A phenylalanine set between acidic residues on a strand is the most distinctive feature of this site on a SPOUT methyltransferase from Peptostreptococcaceae. The site also takes in loops and a helix bearing aspartates, a lysine and serines.

Target sequence: MNITIYQKRINNELFKPLKTEYINRIKKYCNINIQNEIFSIQNKQYFIRISKKANTISSTDFADKISSILTSGYSNIVFLTGDIISSHDDFEISVTKLKTSYEMEIIMLLEQIYRAFKINNNEVYHK

Starting nanobody binder: DVQLQASGGGSVQAGGSLRLSCVASQNLSRFDEMGWYRQVPGSQRERVALIFKSITNYAGSVEGRFTISRDNAKNSIYLQMNNLKPEDSAVYYCRALRGQSYWGQGTQVTVSS

In silico complex, binder last:
Amino acid sequence: MNITIYQKRINNELFKPLKTEYINRIKKYCNINIQNEIFSIQNKQYFIRISKKANTISSTDFADKISSILTSGYSNIVFLTGDIISSHDDFEISVTKLKTSYEMEIIMLLEQIYRAFKINNNEVYHK
Amino acid sequence: DVQLQASGGGSVQAGGSLRLSCVASQNLSRFDEMGWYRQVPGSQRERVALIFKSITNYAGSVEGRFTISRDNAKNSIYLQMNNLKPEDSAVYYCRALRGQSYWGQGTQVTVSS
Repeated sequence: MNITIYQKRINNELFKPLKTEYINRIKKYCNINIQNEIFSIQNKQYFIRISKKANTISSTDFADKISSILTSGYSNIVFLTGDIISSHDDFEISVTKLKTSYEMEIIMLLEQIYRAFKINNNEVYHK
Repeated sequence: DVQLQASGGGSVQAGGSLRLSCVASQNLSRFDEMGWYRQVPGSQRERVALIFKSITNYAGSVEGRFTISRDNAKNSIYLQMNNLKPEDSAVYYCRALRGQSYWGQGTQVTVSS
């Protein structure tokens, strides 16, 4: 199971340690990588667009969505962020309706991915 | 076994409206996702609209003109298609997702100018 996040380049070093922390937490559950350019599309990818115009999603519904994709035979979940162009999107959500920096949006996405895996594995997270 | 029955296609002039219906043989609560796809000969099926929980998504080309909805009591989803354009002409398929995709029979929509 692979997760790929396509993001714009970020030059703000203040976010790097936090991104690394969440990536390391997610690695307990799946392979995860962050890339700046879309390569040729491979087997069984499910594309999720992150945008401010889409509906927001609850953490439990996001976890259910991740589980649904996994049980439907997809081997990769691909998150498209910022202005990254793709030939198609399978699903589209907003992390928050609030205006945030792009870097904060990426951190929020990573935290929600981690939370989704905790939920789907029936692991308790602190209230 | 899951069966989906799509209906409501037909011919309409540009600017017109059609409403597609898809009836499932099981309660809609058993599916993770339901939606409408369309296919023009020689092309891949493309997503038109979908429902997942309270979230609806639309292809950019139909946003603002098409509305997907569900009626759990009738085990049905619908696609209201307004302001139809010739490029909307296609075979429309309903799909339900649970462990695998289940597809209805296609229903032809033809939009003439």

All structures and binding effects described here are computed, not measured. Numbering runs sequentially along each chain and follows no antibody scheme. Each variant is made from the current lead, initially the starting nanobody.

Problem: Binder Leu50 rests on target Phe91, and binder Arg95 grazes target Tyr74. Would glutamine in place of Leu50 and lysine in place of Arg95 alter predicted binding?

Solution: No, essentially not. Gln50 keeps the contact and hydrogen-bonds to the backbone of target Asp90, while Lys95 has no steady partner. Small gains and losses may cancel.

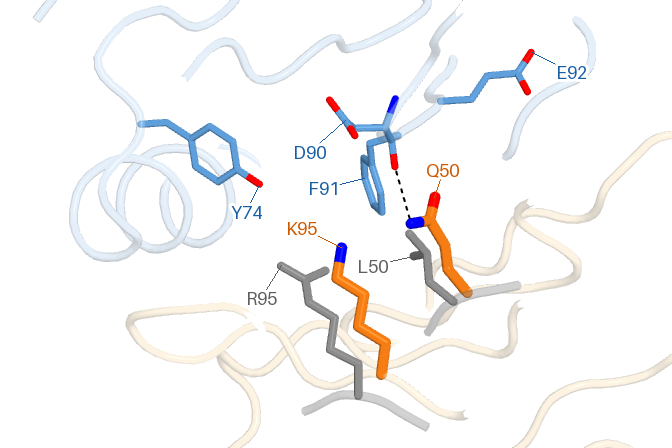
Glutamine in place of Leu50 and lysine in place of Arg95, with old side chains gray, new ones orange, and target Tyr74, Asp90 and Phe91 blue. The close-ups each come from a single predicted structure, whose polar contacts are dashed; a bond that most other predictions lack is treated as absent in the text.

Problem: Ser54, in the binder's CDR2 loop, brushes target Asn55. Is the variant with alanine in place of Ser54 predicted to bind more strongly?

Solution: No, it is predicted to bind about as well. Ala54 makes no lasting contact, and the serine hydroxyl appears dispensable.

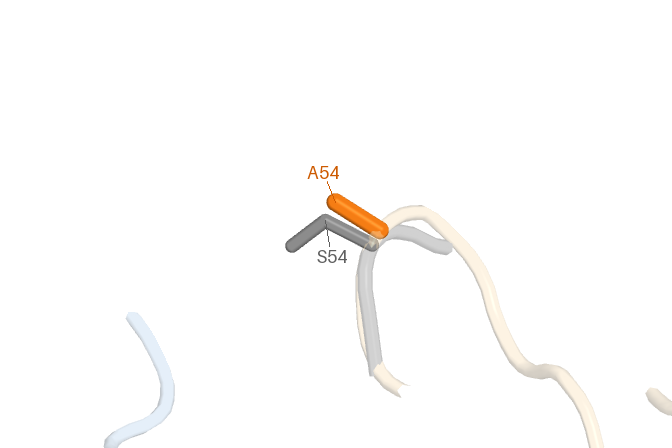
Alanine in place of Ser54, with no target residue near enough to draw.

Problem: Gln100, in the binder's CDR3, has no steady target contact. Does glycine in place of Gln100 enhance predicted affinity?

Solution: Yes, and this variant becomes the current lead. Gly100 lightly touches target Thr71 and Ser72. Binder Leu97 gains contact with target Tyr74, although binder Asn57 leaves target Phe91. A smaller residue may let the loop settle against the helix.

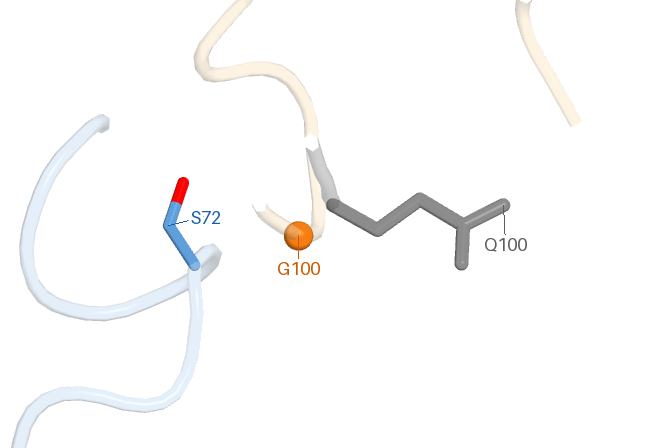
Glycine in place of Gln100, near target Ser72.

Problem: Binder Leu50 and Ile55 both lie against target Phe91, and the isoleucine also meets target Asn55 and Ile57. Would histidine in place of Leu50 and threonine in place of Ile55 alter predicted binding?

Solution: Yes, it weakens. His50 retains its contact and hydrogen-bonds to the backbone of target Asp90, but Thr55 keeps only target Ile57. Reduced hydrophobic cover is a plausible cause, though neither change is tested alone.

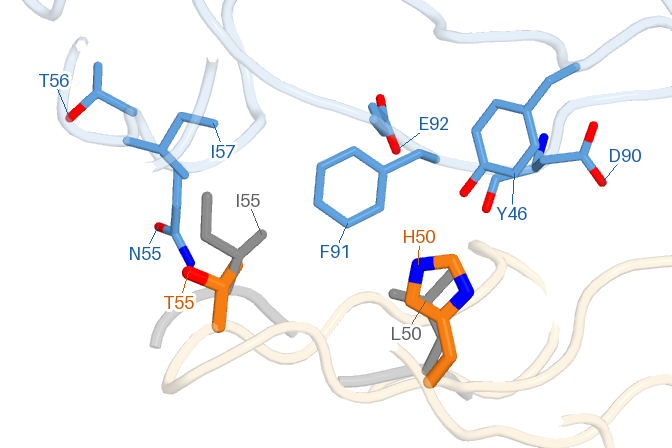
Histidine in place of Leu50 and threonine in place of Ile55, near target Ile57, Asp90 and Phe91.

Problem: Binder Phe52 nestles against target Asp64, Lys65 and Phe91, and the backbone of binder Gly99 hydrogen-bonds to target Ser72. Do aspartate in place of Phe52 and histidine in place of Gly99 make a stronger predicted binder?

Solution: No, a far weaker one. Asp52 forms a salt bridge with target Lys65 and still meets target Phe91. His99 keeps the backbone bond and adds a hydrogen bond to target Thr71. These polar contacts may not repay the loss of the ring, but the histidine could share the blame.

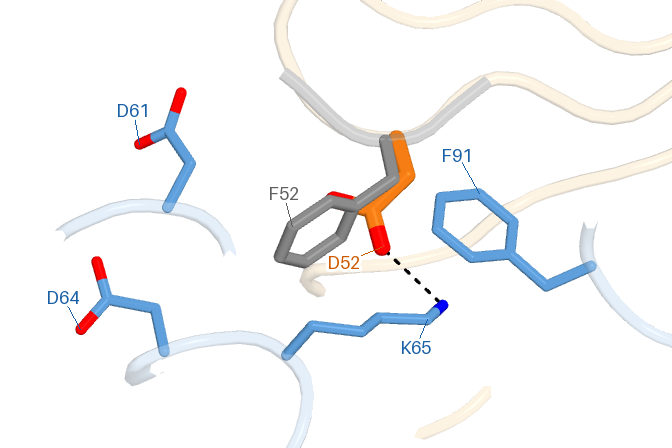
Aspartate in place of Phe52, near target Asp64, Lys65 and Phe91.

Problem: Binder Phe31 leans on target Asp64, and binder Gly100 skims target Thr71 and Ser72. Do asparagine in place of Phe31 and serine in place of Gly100 enhance predicted affinity?

Solution: No, it is comparable. Asn31 keeps the same partner, and Ser100 has no steady one. Position 31 apparently needs no aromatic ring.

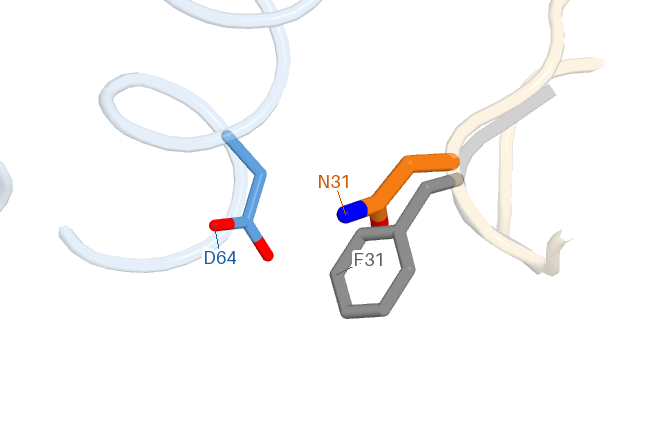
Asparagine in place of Phe31, beside target Asp64.

Problem: Binder Phe52 contacts target Asp64, Lys65 and Phe91. Would glutamine in place of Phe52, on its own, alter predicted binding?

Solution: Yes, it becomes far weaker. The binder cannot be placed reliably, so its new contacts are unknown. This single change suggests that a flexible amide cannot replace a flat hydrophobic ring between the target's helix and strand.

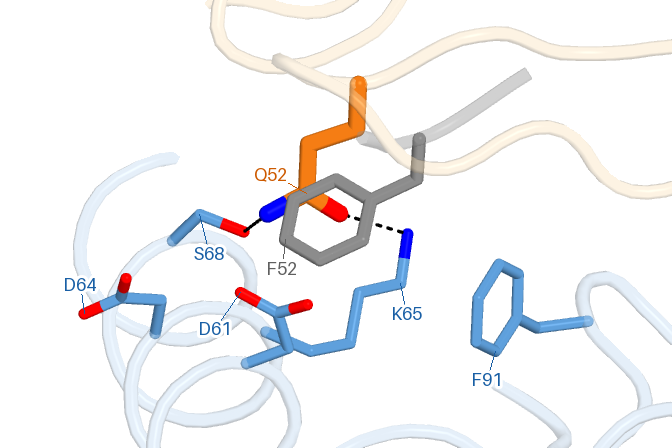
Glutamine in place of Phe52, with target Asp64, Lys65 and Phe91.

Problem: Binder Arg30 has no regular target partner, while binder Leu97 sits against target Ser72 and Tyr74. Do leucine in place of Arg30 and tyrosine in place of Leu97 make a stronger predicted binder?

Solution: No, a weaker one. Leu30 stays unengaged, and Tyr97 shifts to target Ser68. Hydrogen bonds from binder Glu33 to target Tyr46 and from binder Arg95 to target Tyr74 disappear. The ring may be too bulky for the leucine's niche.

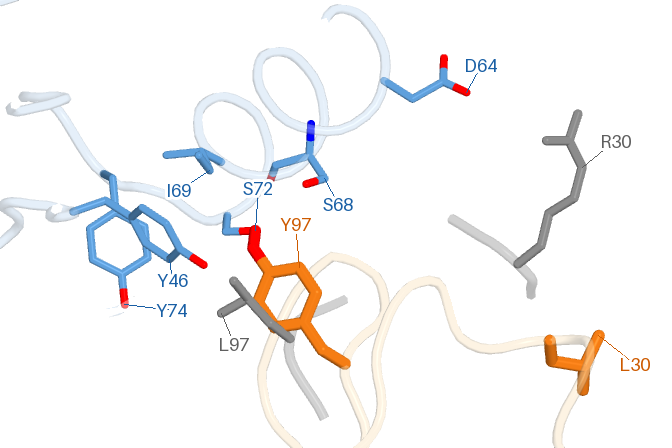
Leucine in place of Arg30 and tyrosine in place of Leu97, with target Tyr46, Ser68, Ser72 and Tyr74.

Problem: Glu33, in the binder's CDR1, hydrogen-bonds to target Tyr46 and forms a salt bridge with target Lys65. Does tyrosine in place of Glu33 enhance predicted affinity?

Solution: No, it is greatly diminished. Tyr33 only grazes target Tyr46, Lys65 and Asp90, and binder Leu97 loses target Tyr74. The carboxylate probably matters because it serves a hydroxyl and a positive charge at once.

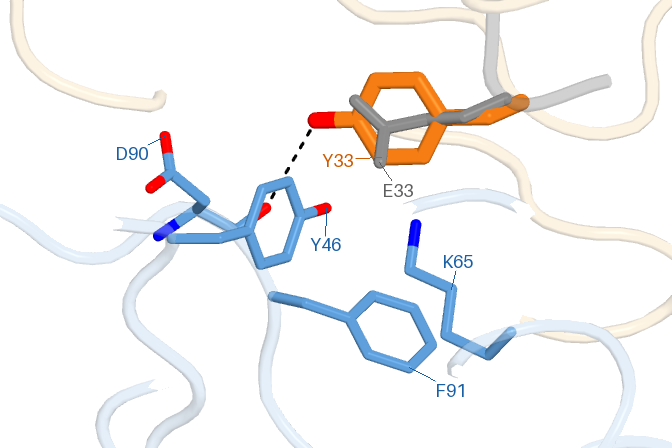
Tyrosine in place of Glu33, near target Tyr46, Lys65 and Asp90.

Problem: Binder Phe52 meets target Asp64, Lys65 and Phe91, and binder Ile55 meets target Asn55, Ile57 and Phe91. Would histidine in place of Phe52 and leucine in place of Ile55 alter predicted binding?

Solution: Yes, it weakens sharply. His52 retains only target Lys65, while Leu55 keeps target Ile57 and Phe91. Binder Lys53 also loses its salt bridge to target Asp61. The smaller, more polar ring is the likelier cause, given the result with glutamine there.

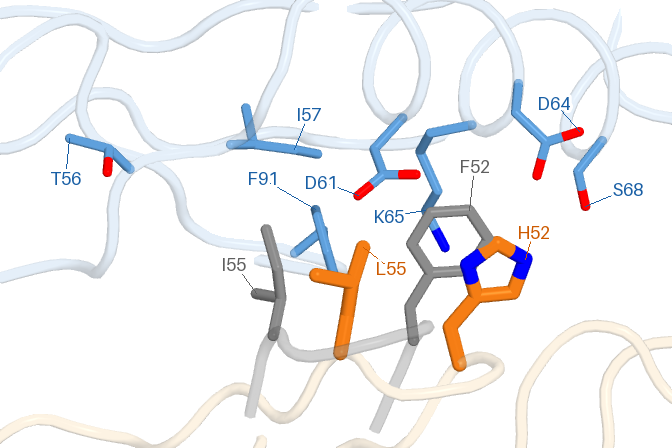
Histidine in place of Phe52 and leucine in place of Ile55, near target Ile57, Lys65 and Phe91.

Problem: Binder Asn57 touches target Glu92 and hydrogen-bonds to its backbone. Is the variant with aspartate in place of Asn57 a stronger predicted binder?

Solution: No, it is predicted to be far weaker. Asp57 touches target Phe91, loses the hydrogen bond and puts a negative charge beside target Glu92. Although the shape hardly changes, repulsion and the missing hydrogen-bond donor probably explain the drop.

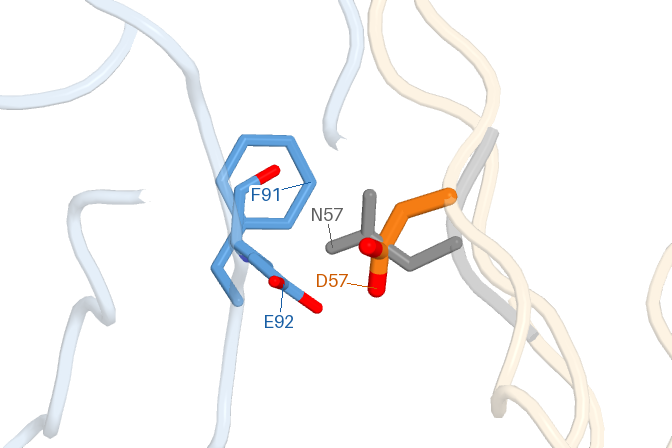
Aspartate in place of Asn57, near target Phe91 and Glu92.

Problem: Binder Arg98 brushes target Ser72, and binder Ser101 has no stable target contact. Do glycine in place of Arg98 and glutamate in place of Ser101 enhance predicted affinity?

Solution: Yes, and both changes join Gly100 in the current lead. Gly98 still brushes the serine. Glu101 forms a salt bridge with target Lys44 and lies against target Tyr74, hydrogen-bonding to it. Binder Asp32 and Tyr37 gain hydrogen bonds to target Ser68 and Asp90, respectively. The glutamate's contacts offer an explanation, but the glycine may also help by relaxing the loop.

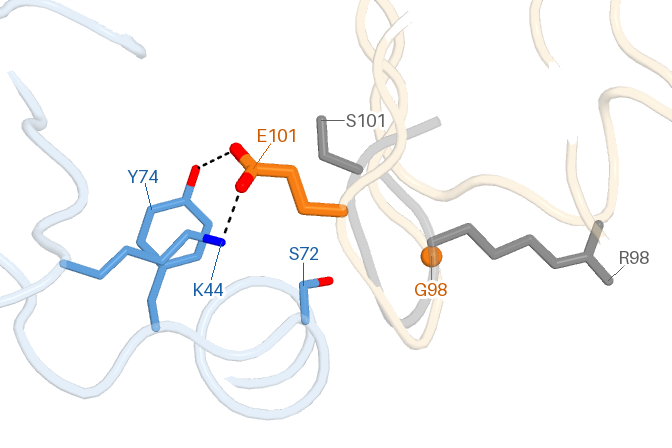
Glycine in place of Arg98 and glutamate in place of Ser101, near target Lys44, Ser72 and Tyr74.

Problem: Binder Asp32 hydrogen-bonds to target Ser68, and binder Phe52 now touches target Asp61, Asp64, Lys65 and Phe91. Would tyrosine in place of both Asp32 and Phe52 alter predicted binding?

Solution: Yes, it weakens. Tyr32 touches the serine without a hydrogen bond. Tyr52 gains hydrogen bonds to target Asp61 and Lys65 but loses target Asp64. Either the lost serine bond or crowding along the helix could be responsible.

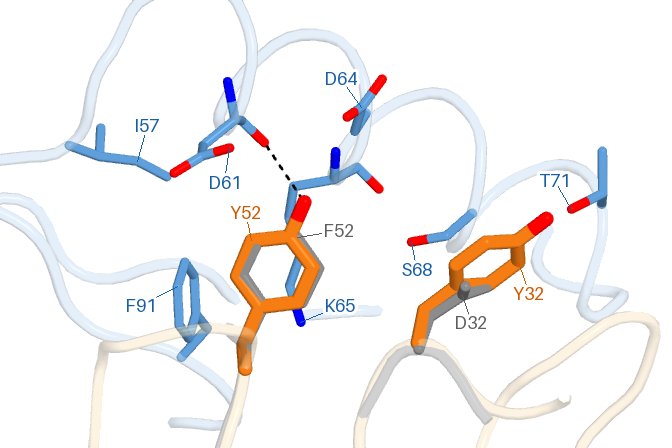
Tyrosine in place of Asp32 and Phe52, near target Asp61, Lys65, Ser68 and Phe91.

Problem: Binder Asp32 and the backbone of binder Gly100 hydrogen-bond to target Ser68 and Ser72, respectively. Do phenylalanine in place of Asp32 and asparagine in place of Gly100 make a stronger predicted binder?

Solution: No, a weaker one. Phe32 covers both serines, and Asn100 only skims target Thr71 and Ser72. Both hydrogen bonds are gone, and nonpolar bulk seems a poor substitute on this polar surface.

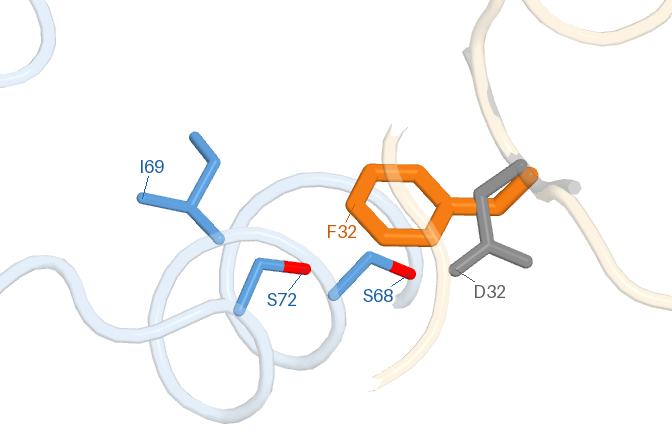
Phenylalanine in place of Asp32, near target Ser68, Ile69 and Ser72.

Problem: Binder Phe52 spans target Asp61, Asp64, Lys65 and Phe91. Binder Arg95 now hydrogen-bonds to target Tyr74 and pairs with target Asp90. Do aspartate in place of Phe52 and histidine in place of Arg95 enhance predicted affinity?

Solution: No, it is diminished. Asp52 pairs with target Lys65 and touches target Phe91 but leaves both helix aspartates, which may repel it. His95, probably too short, has no steady contact. Both changes could contribute.

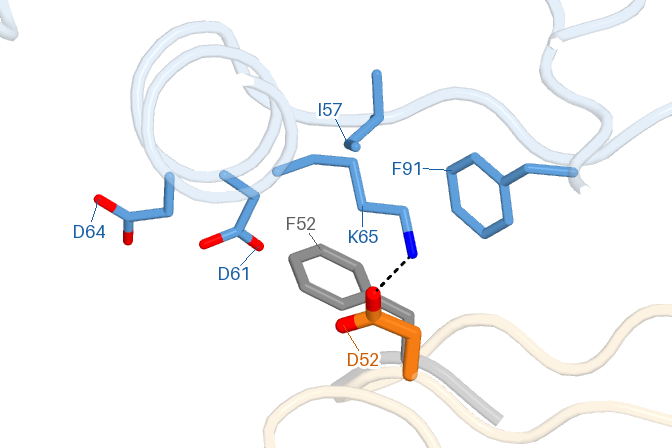
Aspartate in place of Phe52, near target Asp61, Asp64, Lys65 and Phe91.

Problem: Binder Glu33 links target Tyr46 and Lys65, just as binder Glu101 links target Tyr74 and Lys44. Would aspartate in place of Glu33 and glycine in place of Glu101 alter predicted binding?

Solution: Yes, it weakens. Asp33 keeps the salt bridge but loses the tyrosine, and Gly101 merely grazes target Ser72. Glutamate's length may be needed to reach both partners, though the two losses cannot be weighed separately.

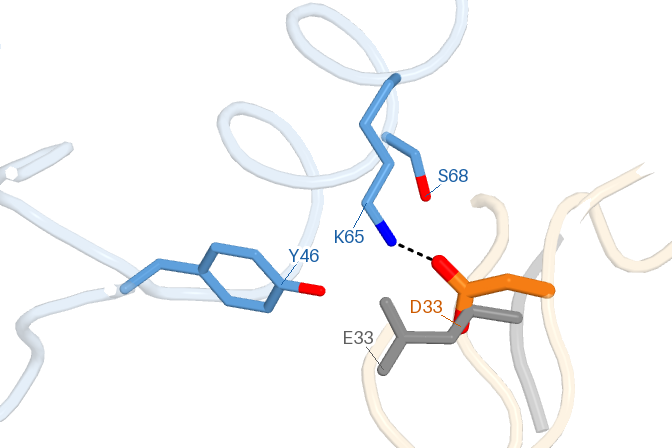
Aspartate in place of Glu33, near target Tyr46, Lys65 and Ser68.

Problem: Binder Leu50 and Asn57 both touch target Phe91, and the asparagine hydrogen-bonds to the backbone of target Glu92. Do lysine in place of Leu50 and tyrosine in place of Asn57 make a stronger predicted binder?

Solution: No, a far weaker one. Lys50 leaves the ring to pair with target Asp90, which loses its bonds to binder Tyr37 and Arg95. Tyr57 lies across target Asp89, Phe91 and Glu92 without the backbone bond. The new contacts appear to displace better ones.

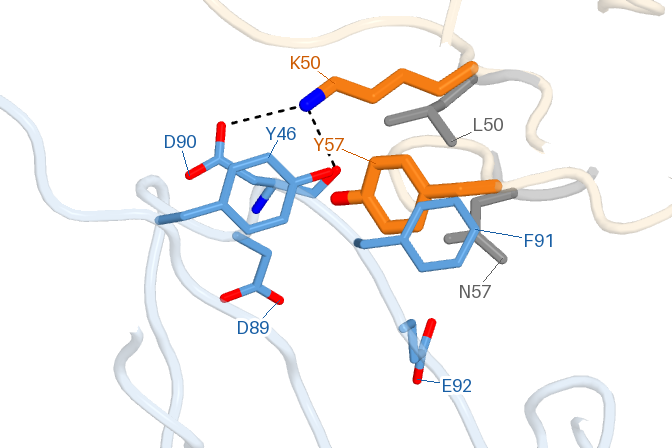
Lysine in place of Leu50 and tyrosine in place of Asn57, near target Asp89, Asp90, Phe91 and Glu92.

The best design overall carries glycine in place of Arg98, glycine in place of Gln100 and glutamate in place of Ser101, all in CDR3. It is predicted to bind far better than the starting nanobody.

Final sequence: DVQLQASGGGSVQAGGSLRLSCVASQNLSRFDEMGWYRQVPGSQRERVALIFKSITNYAGSVEGRFTISRDNAKNSIYLQMNNLKPEDSAVYYCRALGGGEYWGQGTQVTVSS

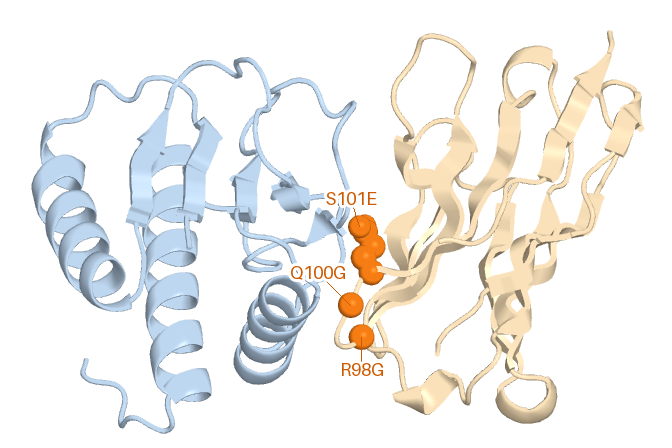
The final complex, with the target pale blue, the binder pale orange and side chains that differ from the start as orange spheres.

The predictions favor a binder with a hydrophobic center around target Phe91. Phenylalanine suits binder position 52, where every variant carrying a substitute fares worse. Binder Leu50 and Ile55 complete that center, although position 50 seems to tolerate glutamine.

Around it, they favor well-matched polar groups on the binder: glutamates at 33 and 101, each reaching a target lysine and tyrosine, and asparagine at 57, donating a hydrogen bond to the target backbone. Paired changes give less direct support to binder Asp32, Arg95 and Leu97. A small residue suits position 100, and glycine is acceptable at 98.

They disfavor polar replacements for binder Phe52, a negative charge beside target Glu92, and bulky rings that cost existing hydrogen bonds. A new salt bridge is no assurance of better predicted binding when it comes at the expense of established contacts.